A methionine on a helix of the target, a sensor histidine kinase from Bacillaceae, lay in the middle of a long, largely hydrophobic site. The binder set against it was a two-helix minibinder of 63 residues. Nothing was measured: all structures and outcomes here were computed.

Target sequence: MGLIQLGSYKEAIEFISKEMDHAQGFIEFLMREVPDPIIAGFILGKASLASELKIKFNVDQSSSFKDVPASISRDNLITIIGNLINNAFEAVKENNEKGREVSLFLTDLGKDLIIEIEDNGKGIRDKDCCKIFEQGFSTKASSNNQGIGLSLVKNAVDSFGGTITFSTVEGEGTLFTVALPKRGKKNGHPEQH

Starting binder: NSTIITIYALFAKLRKVFEKIEEIIESGDEDEDELEELIEEYNSLAEELKEEIKKLVEQFKNQ

Predicted structure:
Amino acid sequence: MGLIQLGSYKEAIEFISKEMDHAQGFIEFLMREVPDPIIAGFILGKASLASELKIKFNVDQSSSFKDVPASISRDNLITIIGNLINNAFEAVKENNEKGREVSLFLTDLGKDLIIEIEDNGKGIRDKDCCKIFEQGFSTKASSNNQGIGLSLVKNAVDSFGGTITFSTVEGEGTLFTVALPKRGKKNGHPEQH
Amino acid sequence: NSTIITIYALFAKLRKVFEKIEEIIESGDEDEDELEELIEEYNSLAEELKEEIKKLVEQFKNQ
Repeated sequence: MGLIQLGSYKEAIEFISKEMDHAQGFIEFLMREVPDPIIAGFILGKASLASELKIKFNVDQSSSFKDVPASISRDNLITIIGNLINNAFEAVKENNEKGREVSLFLTDLGKDLIIEIEDNGKGIRDKDCCKIFEQGFSTKASSNNQGIGLSLVKNAVDSFGGTITFSTVEGEGTLFTVALPKRGKKNGHPEQH
Repeated sequence: NSTIITIYALFAKLRKVFEKIEEIIESGDEDEDELEELIEEYNSLAEELKEEIKKLVEQFKNQ
């Protein structure tokens, strides 16, 4: 009983063809611009989860993540990207009419790797902005795991000598920006992390 | 091999089978046995693709 048996073959075929074109383009984009198969596979897994949560998840088409030094731990990159994505997914969960949107941007074109995640969720209240990286902080009463993720991101970013910043408007959303230096650890200088 | 490489290979196979089904239906020259075999192959590949995507999600469950 495949989906082709759902009444009109022509309507089923057109629907499936459109879905296939979109999925193929996304997978090809990831394989081209994010050639590390661990990172690309992770991003694809998050896109699949977003689909289940009815979140519009976009990876900016100008993204490039090819020049990632071997000295930068893939586990720490996944920790950074994954926890920022999870935080964005949670932030958009209560959205109604404006929809749930999360965007990922990755770039390797400069001296730093740049990772940006933007959501159109609830934003961060002014009183909470100095607390969001503290272990255990959460504004969600029903979520036990939300208070750990951003502290893990901060720790991972700090271990690379990087920076994390954010821009937020309550009720409109949040943008997190992570910068990770590519070459600070290879020189043997005192700035090693 | 890489999990995303496996997913892409499965997707390419699925697309090829789908294109054959599309050609048969649009041409109106339907061989019922061939069409049935292709639909079965399509559904099998689709299920396999779903399983590989589930593996990706599970692999990074703690991230």

That methionine, M20, met F11, L14, R15 and F18 on the binder's first helix, while the second helix reached target residues G41, F42 and G45. Each mutant was made from the best design so far and compared with it.

For predicted binding, F to L at position 11 was detrimental. The binder's F11 had rested against target M20, A23 and Q24, and with leucine the binder could not be placed reliably. The smaller side chain may have covered this patch too poorly.

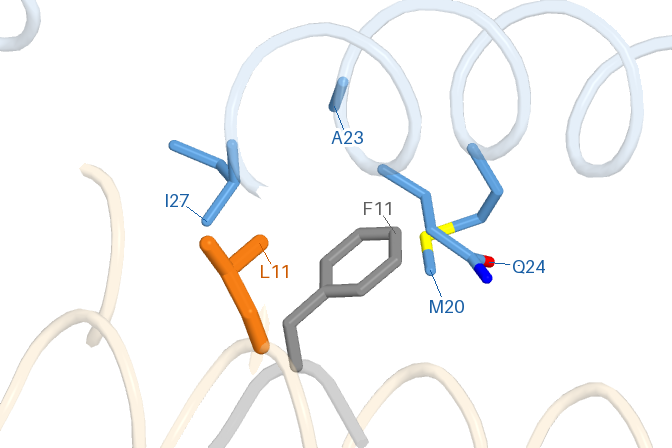
F to L at position 11 near target M20, A23, Q24 and I27, with the old side chain gray, the new one orange and target residues blue. These views use one predicted model apiece and draw its polar contacts as dashes; the text counts only contacts that most of the models share.

The computed effect of F to L at position 18 was flat. Leucine kept target S17 and M20 but gave up I13 and I16, and the binder shifted, its I4 losing target L30, A40 and L44. A smaller hydrophobic residue seemed adequate, but was not kept.

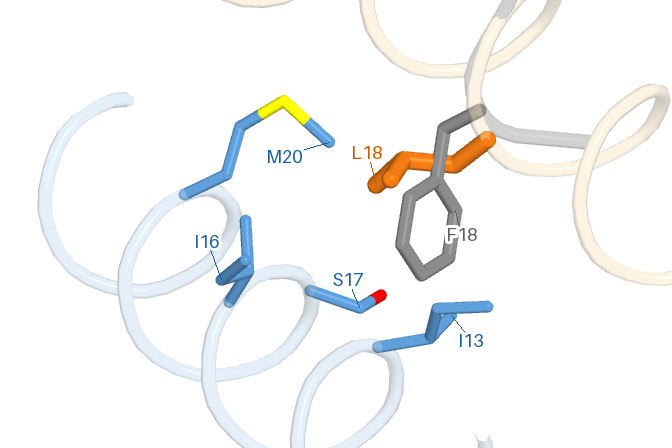
F to L at position 18 near target I13, I16, S17 and M20, with the old binder overlaid on the new pose.

Y to R at position 8 yielded a looser predicted binder. Tyrosine had lain against target I27, E28 and M31 and hydrogen-bonded to E28. Arginine can pair with glutamate, but this mutant had no dependable pose in which to look for that pairing.

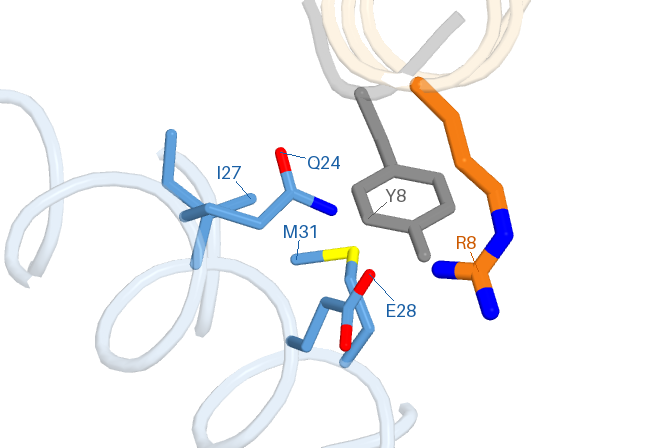
Y to R at position 8 near target Q24, I27, E28 and M31.

The mutant with R to H at position 15 seemed, in the model, to bind less strongly. Arginine had touched target M20, formed a salt bridge with D21 and hydrogen-bonded to Q24. Histidine, shorter and usually uncharged, probably could not do the same, and the binder's placement became uncertain.

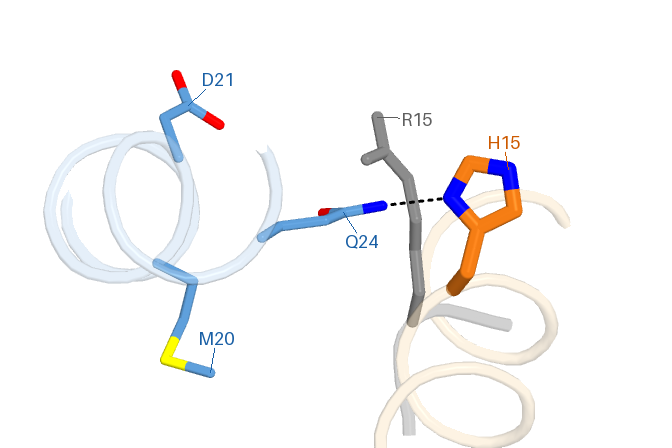
R to H at position 15 near target M20, D21 and Q24.

As far as modelled binding went, I to L at position 7 was harmful. Isoleucine had contacted target L44, and its isomer gave no convincing complex. Branching may have mattered, though the contacts did not establish it.

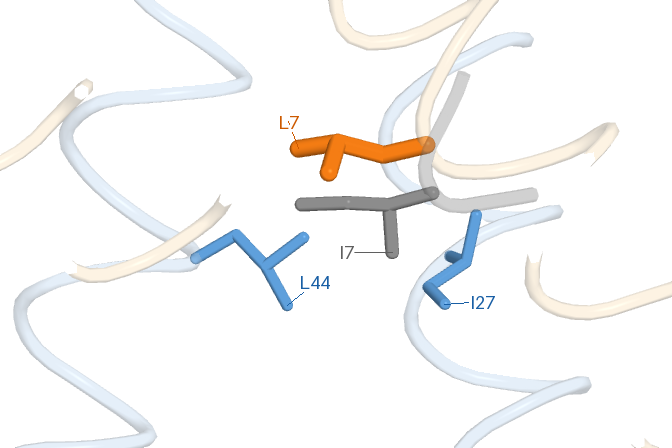
I to L at position 7 near target I27 and L44.

The computed outcome of I to M at position 25 was negative. Isoleucine, late in the first helix, had nestled against target Y9 and I13. Flexible methionine perhaps anchored that end less well, since no clear binding mode emerged.

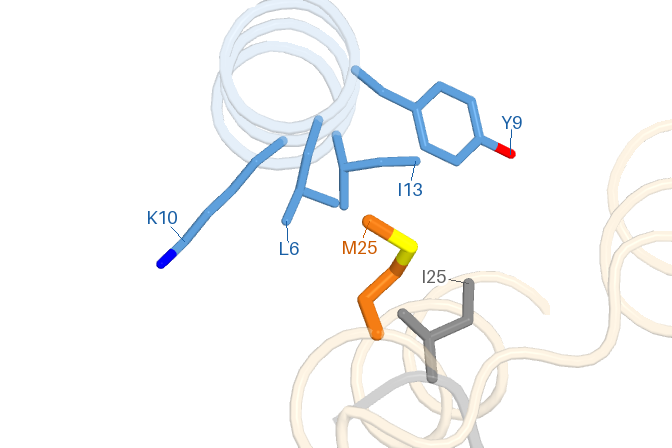
I to M at position 25 near target L6, Y9, K10 and I13.

S to K at position 2 gave a binder predicted to hold more loosely. This loop serine had made no lasting contact with the target, so the contacts did not explain why the pose became unreliable.

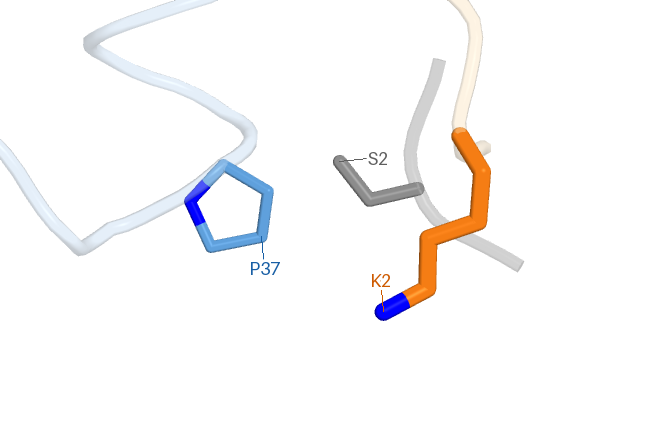
S to K at position 2 near target P37.

With F to L at position 60, the binder was expected to bind less strongly. The ring, near the end of the second helix, had lain among target I38, F42 and I78. Leucine left the docking in doubt, possibly for lack of reach. The starting binder remained the best design so far.

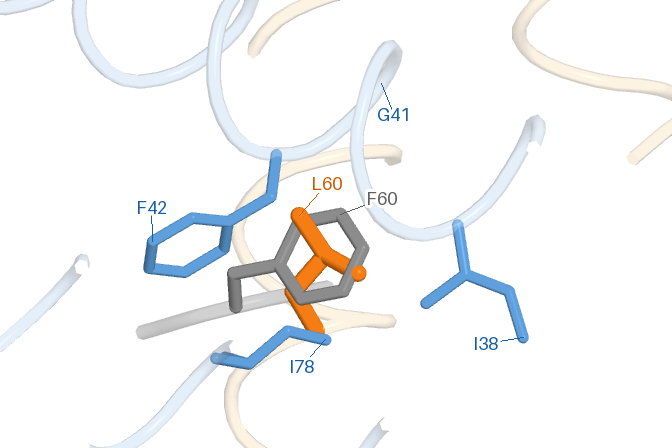
F to L at position 60 near target I38, G41, F42 and I78.

For predicted binding, V to R at position 57 was highly beneficial. Valine had touched only target G45, whereas arginine stretched along S48, L49 and E52 and hydrogen-bonded to S48. Nearby, the binder's F60 traded target I38 and I78 for G41, and the backbones of F60 and Q63 formed hydrogen bonds to target K46. A long side chain with a polar tip apparently suited this mixed surface. The mutation was carried forward.

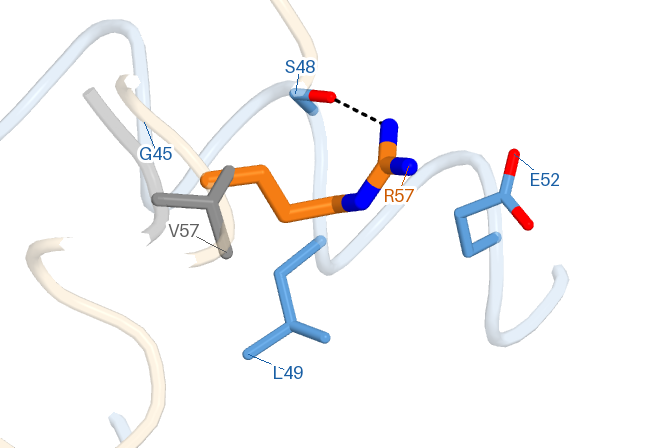
V to R at position 57 near target G45, S48, L49 and E52.

On this new background, the computed result of Y to R at position 8 was level with the best design so far. Arginine preserved the packing against target I27, E28 and M31 and replaced the hydrogen bond to E28 with a salt bridge, while the binder's R57 paired with target E52. These charge pairs brought no clear advantage, and tyrosine stayed.

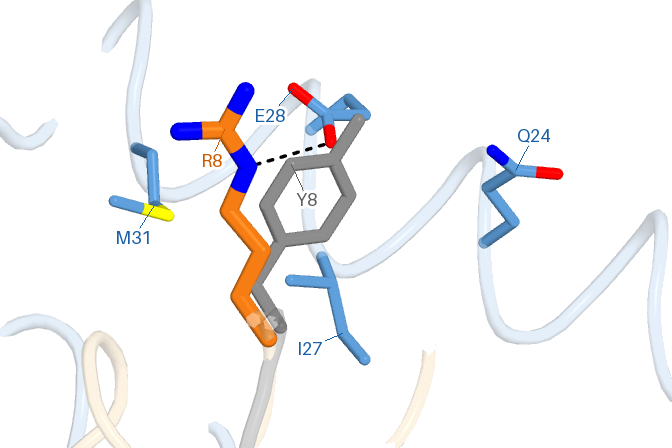
Y to R at position 8 near target Q24, I27, E28 and M31.

I to Y at position 53 produced a tighter predicted binder. Isoleucine had only grazed target S48, but tyrosine packed against both L44 and S48, probably filling space left open beside the second helix. The binder's L56 gained target G45 and its Q63 gained F42, although F60 lost G41 and its bond to K46. Tyrosine was retained alongside R57.

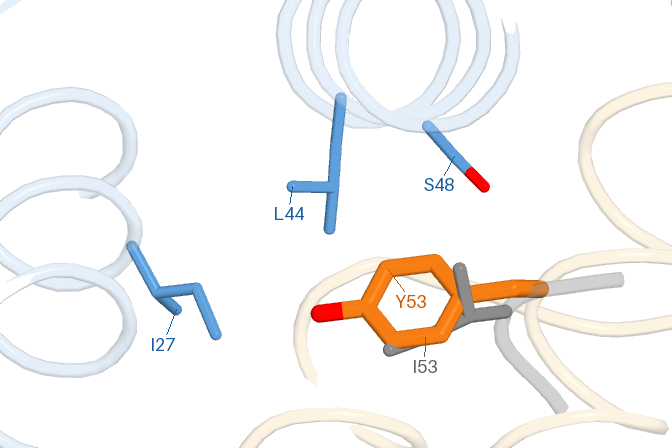
I to Y at position 53 near target I27, L44 and S48.

A mutant with F to L at position 18 appeared, by computation, to bind about as strongly as the best design so far. Leucine held target I13, S17 and M20, missing only I16, and the binder's I25 moved from target I13 to L6. Again the ring looked dispensable, but with no gain from replacing it, phenylalanine remained.

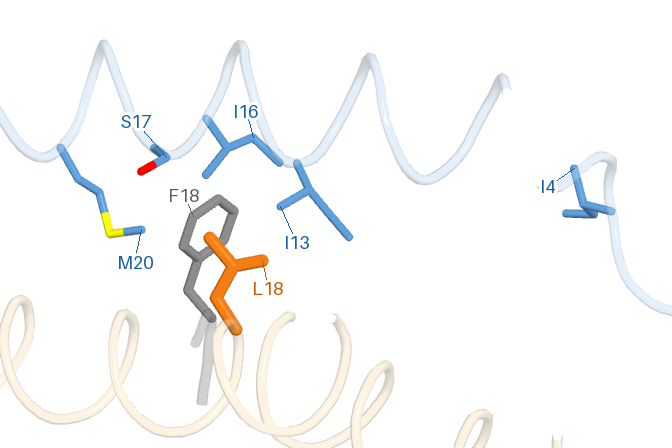
F to L at position 18 near target I4, I13, I16, S17 and M20.

In terms of expected binding, I to Y at position 4 was detrimental. Isoleucine had sat among target I27, L30, M31, P37, A40 and L44. Tyrosine picked up G41 but lost I27 and L30, and the binder's Y8 parted from target E28. The bulky ring probably fitted this hydrophobic pocket less well.

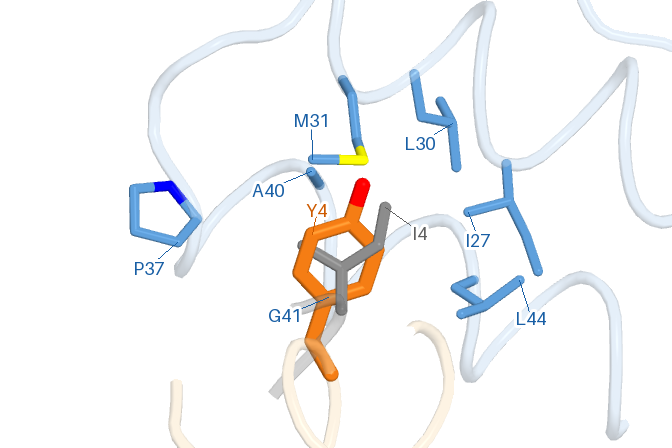
I to Y at position 4 near target I27, L30, M31, P37, A40, G41 and L44.

The computed effect of R to P at position 15 was strongly negative. No trustworthy pose was found. Like histidine, proline removed the long, charged side chain that had reached target D21 and Q24, and it may also have disrupted the first helix, having no backbone NH to donate.

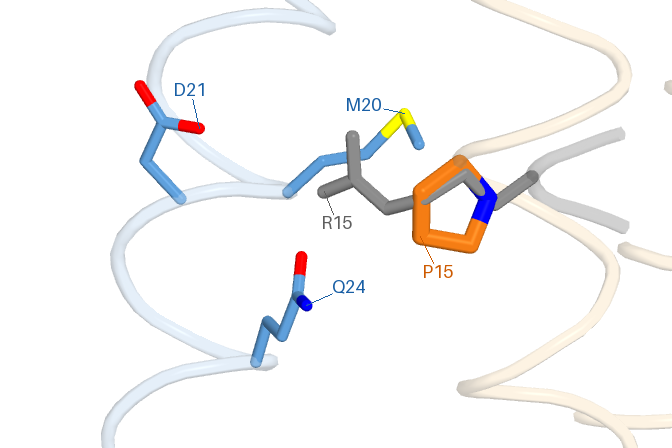
R to P at position 15 near target M20, D21 and Q24.

Y to L at position 42 yielded a much looser binder in the prediction. Tyrosine, on the second helix, had only brushed target I16 and M20, and leucine made no persistent contact. The binder's R15 also lost its packing on target M20, and its E22 and I25 lost I13. So light a direct contact hardly explained the drop; the ring may have supported neighboring side chains.

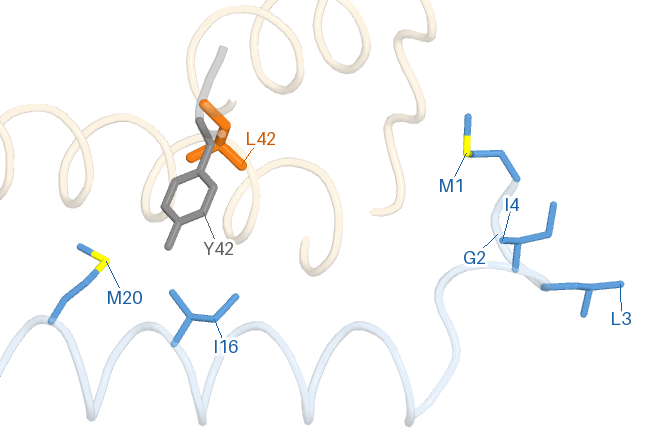
Y to L at position 42 near target M1, G2, L3, I4, I16 and M20.

With R57 and Y53 in place, Y to R at position 8 was predicted to bind more strongly than the best design so far. Arginine's hydrocarbon stem could stand in for the ring against target I27 and M31, while its charged tip formed a salt bridge with E28. Those same contacts had earlier brought no gain, so they were not the whole explanation, and the mutation's value seemed to depend on the rest of the binder. It was kept.

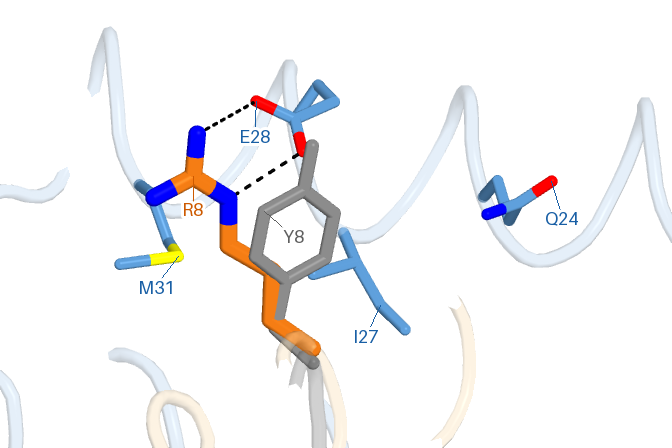
Y to R at position 8 near target Q24, I27, E28 and M31.

For modelled binding, E to Y at position 32 was very damaging. Neither side chain, early in the second helix, steadily touched the target. Elsewhere the binder's I25 gained target K10, but its I4 lost I27 and L30 and its L35 lost Y9. The effect was presumably indirect, and the contacts left its cause unclear.

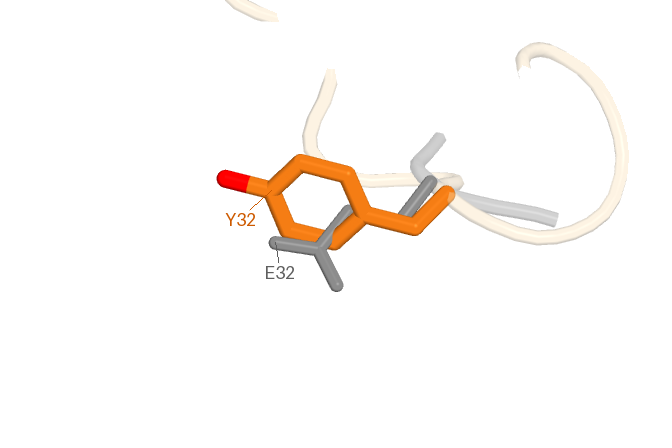
E to Y at position 32, with no target residue close enough to be drawn.

The best design overall thus carried V to R at position 57, I to Y at position 53 and Y to R at position 8. It had a confidently modelled interface and was predicted to bind far better than the starting binder.

Final binder: NSTIITIRALFAKLRKVFEKIEEIIESGDEDEDELEELIEEYNSLAEELKEEYKKLREQFKNQ

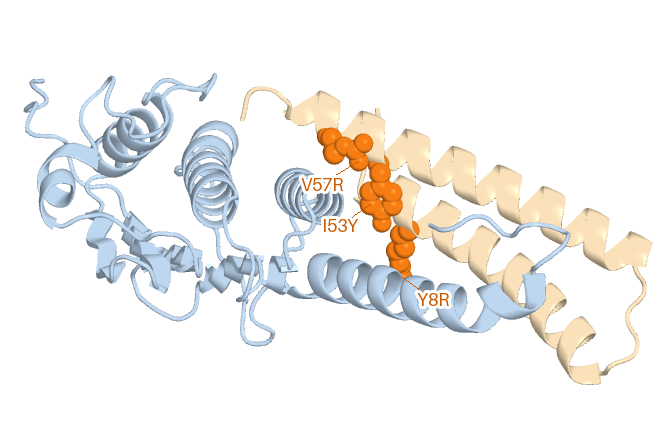
The final complex, with the target pale blue, the binder pale orange and the side chains that differ from the start as orange spheres.

The predictions favored a hydrophobic core on the binder's first helix: compact I4 in the pocket around target L30 and A40, I7 against L44, aromatic F11 over M20 and A23, and I25 against Y9 and I13. Position 18 accepted phenylalanine or leucine. On the second helix they favored tyrosine at 53 against target L44, phenylalanine at 60 by F42, and tyrosine at 42, which in the final model packed against target L3, I4 and I16 and hydrogen-bonded to the backbone of G2.

Along the polar margin, they favored arginines facing acidic target residues: binder position 15 toward D21, 57 toward S48 and E52, and, once R57 and Y53 were present, 8 toward E28. They disfavored leucine in place of the rings at 11, 42 and 60, a bulky ring at 4, and histidine or proline at 15. Even conservative swaps at 7 and 25 lowered predicted binding, as did lysine at 2 and tyrosine at 32, where the original side chains had no steady contact with the target.